The target is an FCD domain-containing protein from Rhodobacterales.

Target sequence: MHDILSLLATLSRPRLLVRAARLGANDYRRHPHLRRLLGSHALPGHGASVMRLLEIEAEFDEQRRSRDAAYSVSDHVEVLSAVMGEARLLRAQLSAGRDAVT

Starting antibody Fv, with VH and VL each numbered sequentially: VH: EVQLVQSGAEVKKPGDSLKISCKGSGYTSTNYYIGWVRQKPGKGLEWMGIIDVRDSVTRYSPSSLGQVSISVDKSISTAYLQWSSLKASDTAMYYCARFEKYIVIAPDYEDKEYWGQGTLVTVSS VL: QSVLTQPPSVSAAPGQKVTISCSGSNSNFGGYWMSWYQQLPETAPKLLIYENNQRPSGIPDRFSGSKSGTSATLGITGLQTGDEADYYCGTDLDVDGGMVFGTGTKVTVL

Predicted structure:
Amino acid sequence: MHDILSLLATLSRPRLLVRAARLGANDYRRHPHLRRLLGSHALPGHGASVMRLLEIEAEFDEQRRSRDAAYSVSDHVEVLSAVMGEARLLRAQLSAGRDAVT
Amino acid sequence: EVQLVQSGAEVKKPGDSLKISCKGSGYTSTNYYIGWVRQKPGKGLEWMGIIDVRDSVTRYSPSSLGQVSISVDKSISTAYLQWSSLKASDTAMYYCARFEKYIVIAPDYEDKEYWGQGTLVTVSS
Amino acid sequence: QSVLTQPPSVSAAPGQKVTISCSGSNSNFGGYWMSWYQQLPETAPKLLIYENNQRPSGIPDRFSGSKSGTSATLGITGLQTGDEADYYCGTDLDVDGGMVFGTGTKVTVL
């Protein structure tokens, strides 16, 4: 959990990707978006979802950097939007748990 | 404060090699790009290409591909633009610029660009 | 290859407004975010506008940007003698690390 937030704090991308993804994150919904991105399995918790999304996102970023013909800017933006959405929910979950414990 | 300081003016002959530099200071991160822009005498700005300082991946404009080499030595925060054989048409002012990468989850989105002072390259017989 | 066309020059008296157009030559122009640069004599370019209409910190609000359909526009109100410079539109740095500059416009303060 602590390592996931530290990893997210170091994730950087070109401005256009980040800006587009942030706009998309406003409309992020776990069920339709996350299920499609992760497959037809039951939805994991927020931490596990972030880790799996980061694996997928890393593949898109490699495609972008290598100019792979399969690279899709819209798909990359969608994954980044989901990373942002799940990260927000994870931070909210950890904050609520911290307040409840202390 | 971030600063980009470029190497001094150069006077060269056709066929000479040349390597000009763009040294950054005021930061320790490698999480940025260095781009190169040329401006021939009396002409407009022309994009030449870019390097990602972290992984050294480069991209060239069509007019610069195969004509120049962009590189970086991140241990001294210095980017380079290099010719193996200069032409008279390479006479221009060359600027470097720093473009930030953005942290995906961070709220701070103010765009920051930093420009070097320029290096005048004159290629004549 | 993309071409961004600007008028070669515009001029006005101090205190007046000027506008500078920037037109793309291909159908992809609508998909680009646009920037504007000021280049004072003998100096490096300075970013005035990014993402079509955003001003960096330190740029006064008399500089404004807009984009509509196939063109982008830089507006300068309250023209000052210190605004005499060359102005370039450009595409924002794209995801591939590419950028295209316009042909440039010289602003003369009469």

Every structure here is computed, and every statement about binding comes from a prediction rather than a measurement.

What happens when VH N31→K, VH I105→F and VL Y50→R are made together? Predicted affinity falls sharply. In the parent, VH N31 hydrogen-bonds to target S12, VH I105 rests against target L8 and A9, and VL Y50 grazes target R15. The mutant cannot be placed reliably on the target, so its contacts are unknown. Extra positive charge near an arginine-rich surface and extra bulk at VH 105 are both plausible causes.

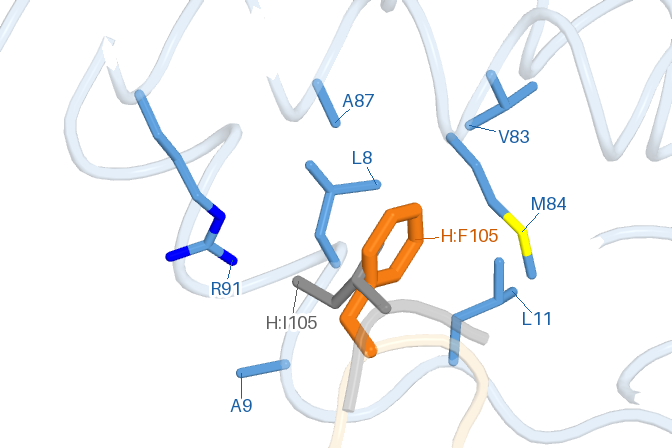
VH I105→F near target L8, A9, M84 and A87, with the old side chain in gray, the new one in orange and target residues in blue. Dashes in these pictures mark polar contacts in a single prediction; a bond that most other predictions lack is treated as absent in the text.

How does VH I105→G, in CDR-H3, fare? It is predicted to bind more tightly and becomes the parent. Side-chain packing against target L8 and A9 gives way to a hydrogen bond between the glycine backbone and that of target L8. VH Y102 also gains contact with target R19, and VH I103 with target S12. Removing the side chain probably lets the loop settle closer to the helix.

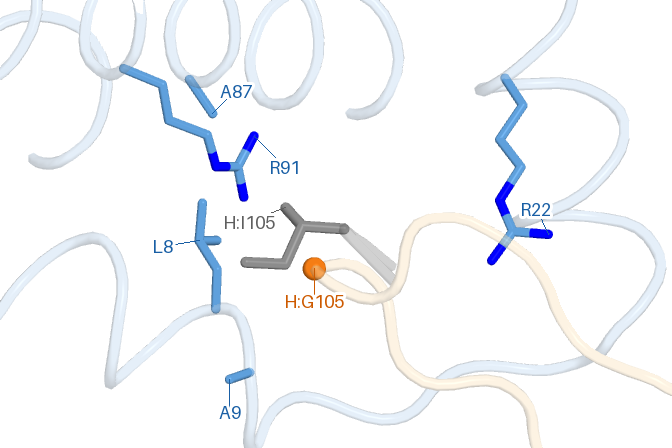
VH I105→G with target L8, A9 and R91.

What do VH R59→K, VH K101→D and VL Y50→N do in combination? They are predicted to weaken binding greatly. The parent's VH R59 hydrogen-bonds to the backbone of target R64 and R65, VH K101 lies against target S12, and VL Y50 brushes target R19. No dependable model of the mutant complex emerges, so the loss cannot be traced to any one mutation.

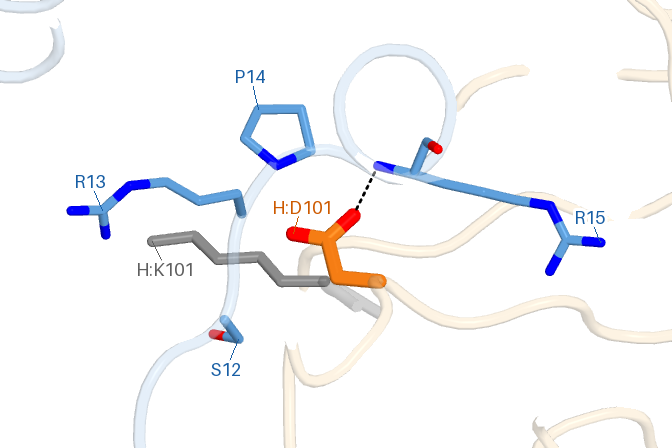
VH K101→D beside target S12, R13, P14 and R15.

What about the framework mutation VL Y50→G alone? The mutant is a poorer predicted binder. The tyrosine only skims target R19, and glycine makes no lasting contact. VL E51 gains packing against target R15, but VH F99 and VH E100 lose their contacts with that arginine, and VH D111 loses its salt bridge to target R19. The ring may support the neighboring CDR-H3.

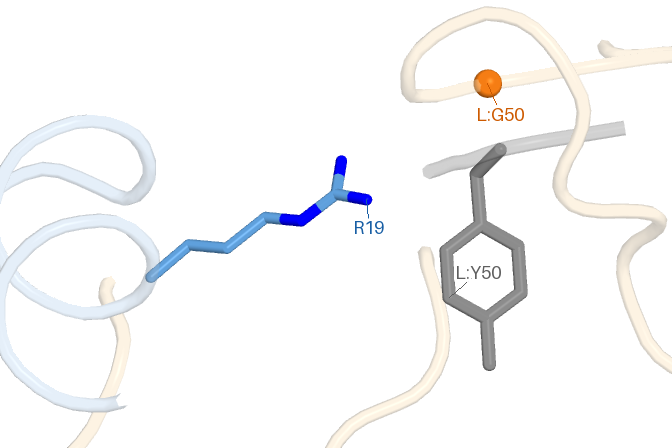
VL Y50→G with target R19.

Does VH V57→T, in CDR-H2, change the prediction? Yes, the mutant underperforms in silico by a wide margin. Valine has only a glancing contact with target R65, and the similarly shaped but polar threonine has no consistent one. VH I103 gains contacts, while hydrogen bonds disappear between VH R59 and target R64, and between the backbones of VH E100 and K112 and target R15. The local contacts do not explain so large a loss.

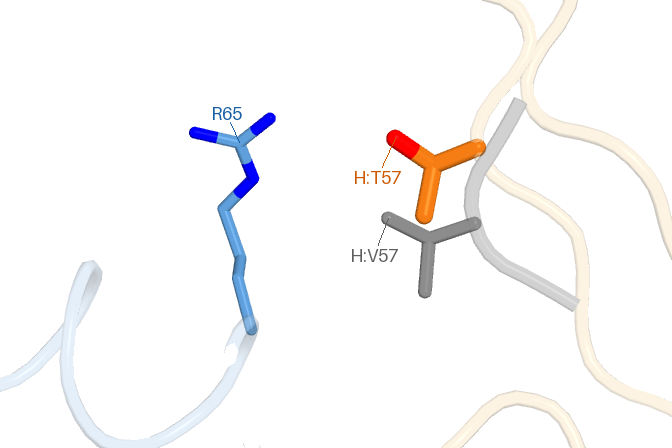
VH V57→T with target R65.

What follows from VH K101→E, in CDR-H3? Predicted affinity rises, and this mutant is the new parent. Lysine merely lies against target S12. Glutamate hydrogen-bonds to S12 and to the backbone of target R13, and packs along the target loop from S12 to P14. VH D52 also gains a salt bridge to target R65, though VH R59 and VL W33 lose some contact. Glutamate's reach and ability to accept hydrogen bonds probably matter. The shorter aspartate fared badly here, but only alongside other mutations.

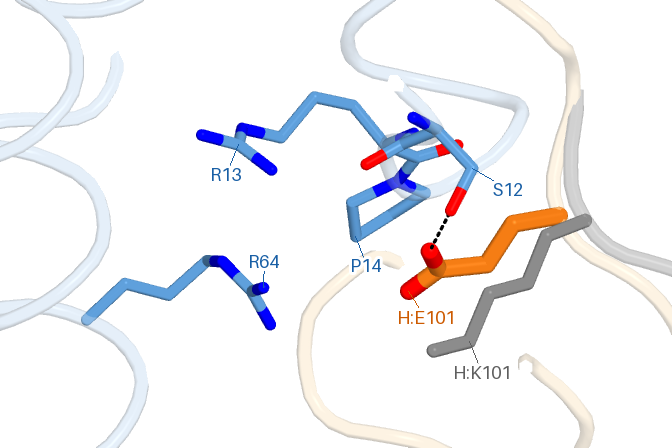
VH K101→E with target S12, R13, P14 and R64.

How does VH F99→W, at the base of CDR-H3, compare with the parent? It is predicted to bind more weakly. Tryptophan packs against target R15, which phenylalanine hardly reaches, and the VL V95 backbone gains a hydrogen bond to target R64. However, VH E113 loses its salt bridge to R15. The larger ring may disturb a charge pair worth more than the added packing.

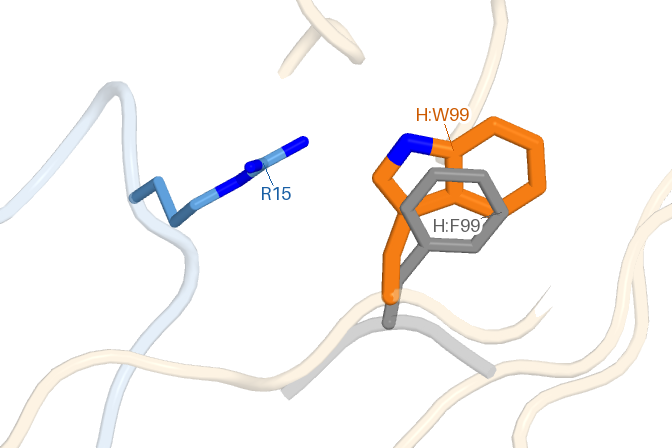
VH F99→W with target R15.

What is the effect of VL D92→E, in CDR-L3? Predicted affinity is essentially unchanged, and the parent is kept. Aspartate packs against target R19 and forms a salt bridge with it, whereas glutamate keeps only the bridge. Either length of acid appears able to reach this flexible arginine.

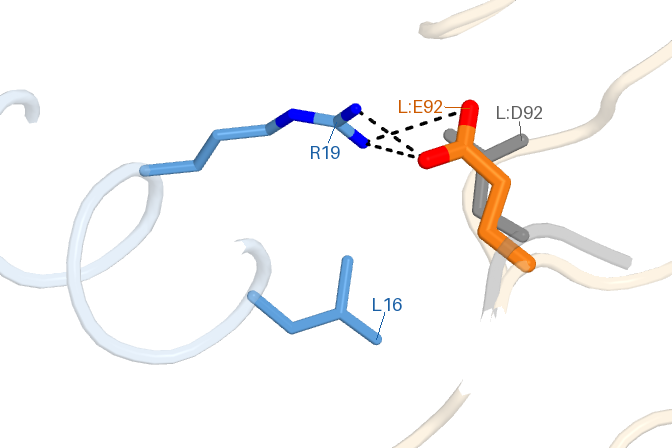
VL D92→E with target L16 and R19.

What happens with VH N31→R, VH P107→E and VL D94→W together? The mutant is a much poorer predicted binder. VH 31 trades its hydrogen bond with target S12 for a positive charge close to target R13. VH E107 comes loosely within reach of target R22, R88 and R91, where proline had no regular contact. VL W94 packs against target V73, whereas aspartate grazed target L16. Repulsion at VH 31 is a plausible cause, though it is not tested separately.

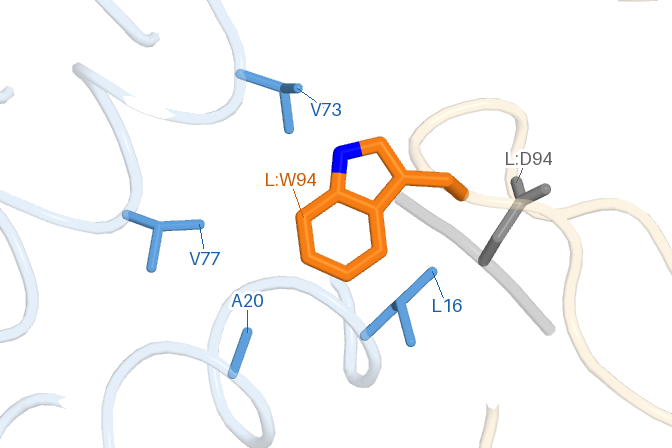
VL D94→W with target L16, A20, V73 and V77, with the old binder laid onto the new pose.

How do VH Y102→E, VL Y32→L and VL W33→P fare as a set? Predicted affinity falls steeply. VH E102 keeps the tyrosine's backbone bond to target R13 and its packing, and forms salt bridges to target R19 and R22. Neither residue at VL 32 engages the target steadily. Tryptophan at VL 33 covers target L16, R19 and A20, but proline reaches only L16. The lost aromatic surface, or a reshaped CDR-L1, may outweigh the new charge pairs.

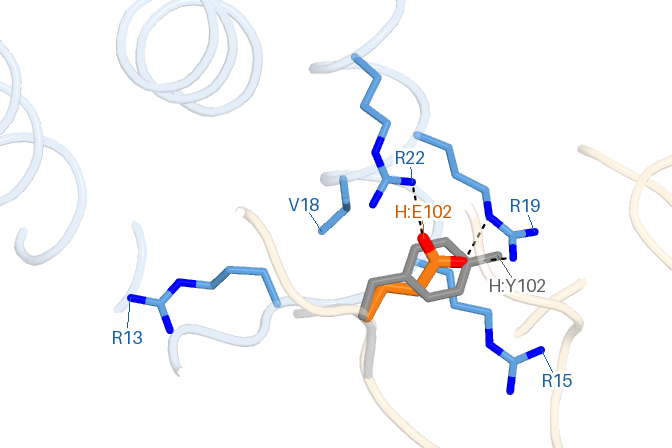
VH Y102→E with target R13, R15, V18, R19 and R22.

What does VH E101→F do? It is predicted to weaken binding severely. Phenylalanine still packs along target S12, R13 and P14, but cannot make glutamate's hydrogen bonds. The salt bridge from VH D52 to target R65 also goes, and VH R54 now sits near the like charge of target R13. This single mutation suggests that covering the target loop is not enough without polar bonds to it.

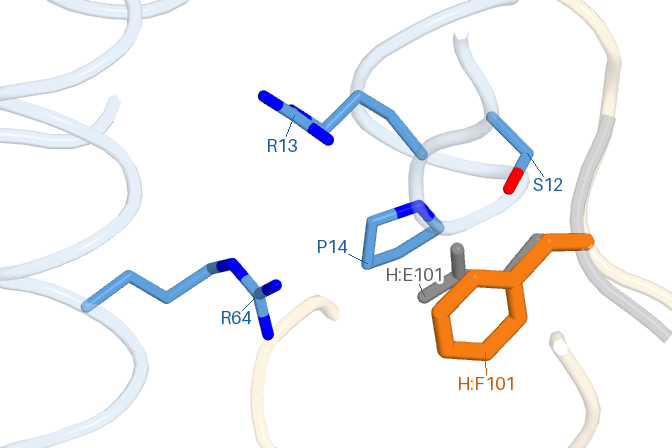
VH E101→F with target S12, R13, P14 and R64.

What results from combining VH I103→P, VL D94→R and VL V95→D? The mutant underperforms badly in silico. Isoleucine's packing against target A9 and S12 dwindles to light contact with proline, and VL 95 no longer packs against target L17. VL 94 only brushes target L16 with either side chain. VH E101 also loses its bond to the backbone of target R13. Reduced nonpolar packing and a stiffer CDR-H3 could both contribute.

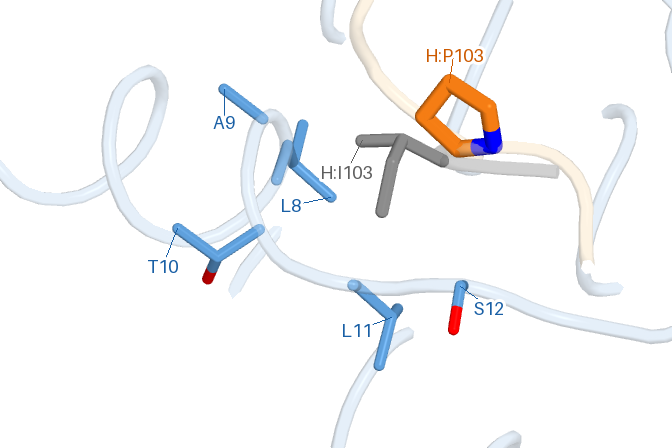
VH I103→P with target residues L8 through S12.

How does a mutant carrying VH Y102→W, VH E113→Q and VL E51→Y compare? It is predicted to bind far more weakly. VH W102 retains the contacts with target R13, R15 and V18, but loses the tyrosine's packing and hydrogen bond with target R19. VH Q113 and VL Y51 give up salt bridges to target R15 and R19, respectively, and the bridge from VH D111 to R19 disappears too. Stripping these arginines of acidic partners is a likely cause.

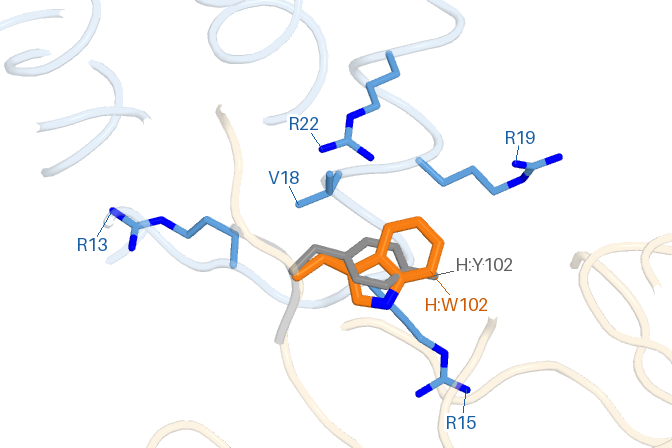
VH Y102→W with target R13, R15, V18, R19 and R22.

What about VH D111→S, VH E113→Q and VL V95→Y? Predicted affinity drops a long way. Serine hydrogen-bonds to target R15 in place of aspartate's salt bridges to target R15 and R19, and VH Q113 loses its hold on R15. VL Y95 extends valine's packing from target L17 to L16 and V73, and VL D92 picks up a bridge to R15. These gains apparently cannot offset removing both acids, although no mutation is isolated.

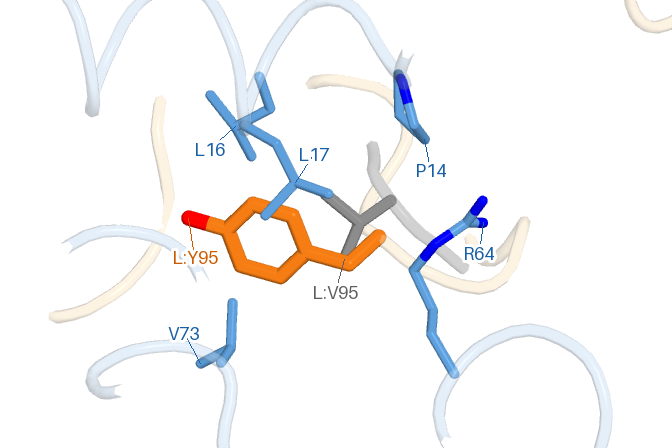
VL V95→Y with target L16, L17, R64 and V73.

What do VH P107→E, VH Y109→D and VH D111→P do together in CDR-H3? The mutant outperforms the parent in silico and replaces it. VH E107 forms salt bridges to target R88 and R91, which proline left unengaged. VH D109 exchanges tyrosine's packing against target V18 and R22 for a salt bridge to R22. VH P111 gives up aspartate's bridges and only grazes target R15, so that acid is dispensable in this setting. The new charge pairs probably help, but the credit belongs to the set: VH P107→E also appeared in a much poorer predicted binder, where it formed no bridges.

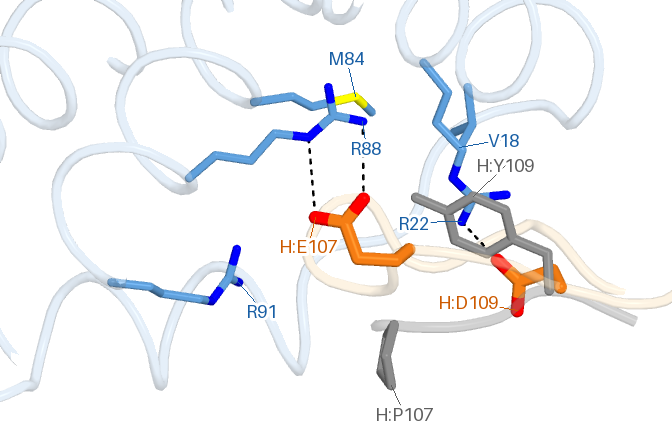
VH P107→E and VH Y109→D with target V18, R22, R88 and R91.

What happens on making VH R54→Y, VH G105→Y and VL E51→D? The mutant is predicted to bind much more weakly. VH Y54 replaces a like-charge approach to target R65 with packing, and VL D51 keeps the salt bridge to target R19. VH Y105 packs against target L5, L8, A87 and R91 and hydrogen-bonds to R91. However, glycine's backbone bond to L8 is lost, as is the bridge from VH E107 to R91. Bulk at VH 105 may push the loop out of place, consistent with the earlier isoleucine and phenylalanine variants.

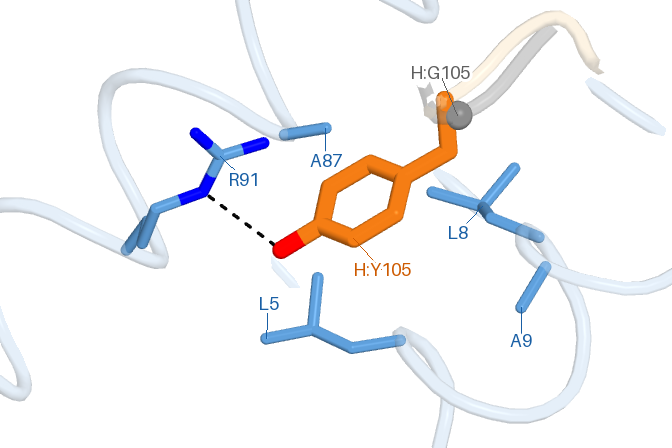
VH G105→Y with target L5, L8, A87 and R91.

The best design overall carries VH K101→E, I105→G, P107→E, Y109→D and D111→P, all in CDR-H3. It is predicted to bind far more tightly than the starting antibody, with a confidently modelled interface.

Final sequence: VH: EVQLVQSGAEVKKPGDSLKISCKGSGYTSTNYYIGWVRQKPGKGLEWMGIIDVRDSVTRYSPSSLGQVSISVDKSISTAYLQWSSLKASDTAMYYCARFEEYIVGAEDDEPKEYWGQGTLVTVSS VL: QSVLTQPPSVSAAPGQKVTISCSGSNSNFGGYWMSWYQQLPETAPKLLIYENNQRPSGIPDRFSGSKSGTSATLGITGLQTGDEADYYCGTDLDVDGGMVFGTGTKVTVL

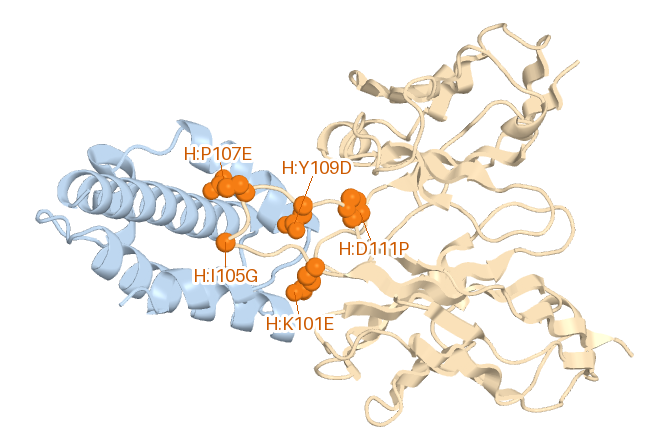
The whole final complex, with the target in pale blue, the binder in pale orange and side chains that differ from the start as orange spheres.

The predictions favor a CDR-H3 that lies close along the target, with the backbones of VH Y102, V104 and G105 bonding to those of target R13, L11 and L8. They favor glycine at VH 105 and glutamate at VH 101, where it hydrogen-bonds to the target's S12 and R13. The best design keeps aromatic or aliphatic packing from VH Y102 on target R15 and V18, VH I103 on target A9, VH V104 on target L11 and L80, VL W33 on target L16, R19 and L23, and VL V95 on target L17.

Around this core, the predictions favor acids that reach the target's arginines: VH E113 for R15, VL E51 for R19, VH D109 for R22, VH D52 and D55 for R65, and VH E107 for R88 and R91. They disfavor phenylalanine at VH 101, tryptophan at VH 99, threonine at VH 57 and glycine at VL 50, even though the last two replace residues that hardly meet the target. On the less certain evidence of combined mutations, they also argue against positive charge at VH 31, aromatic bulk at VH 105, proline at VH 103 or VL 33, and neutralizing VH E113.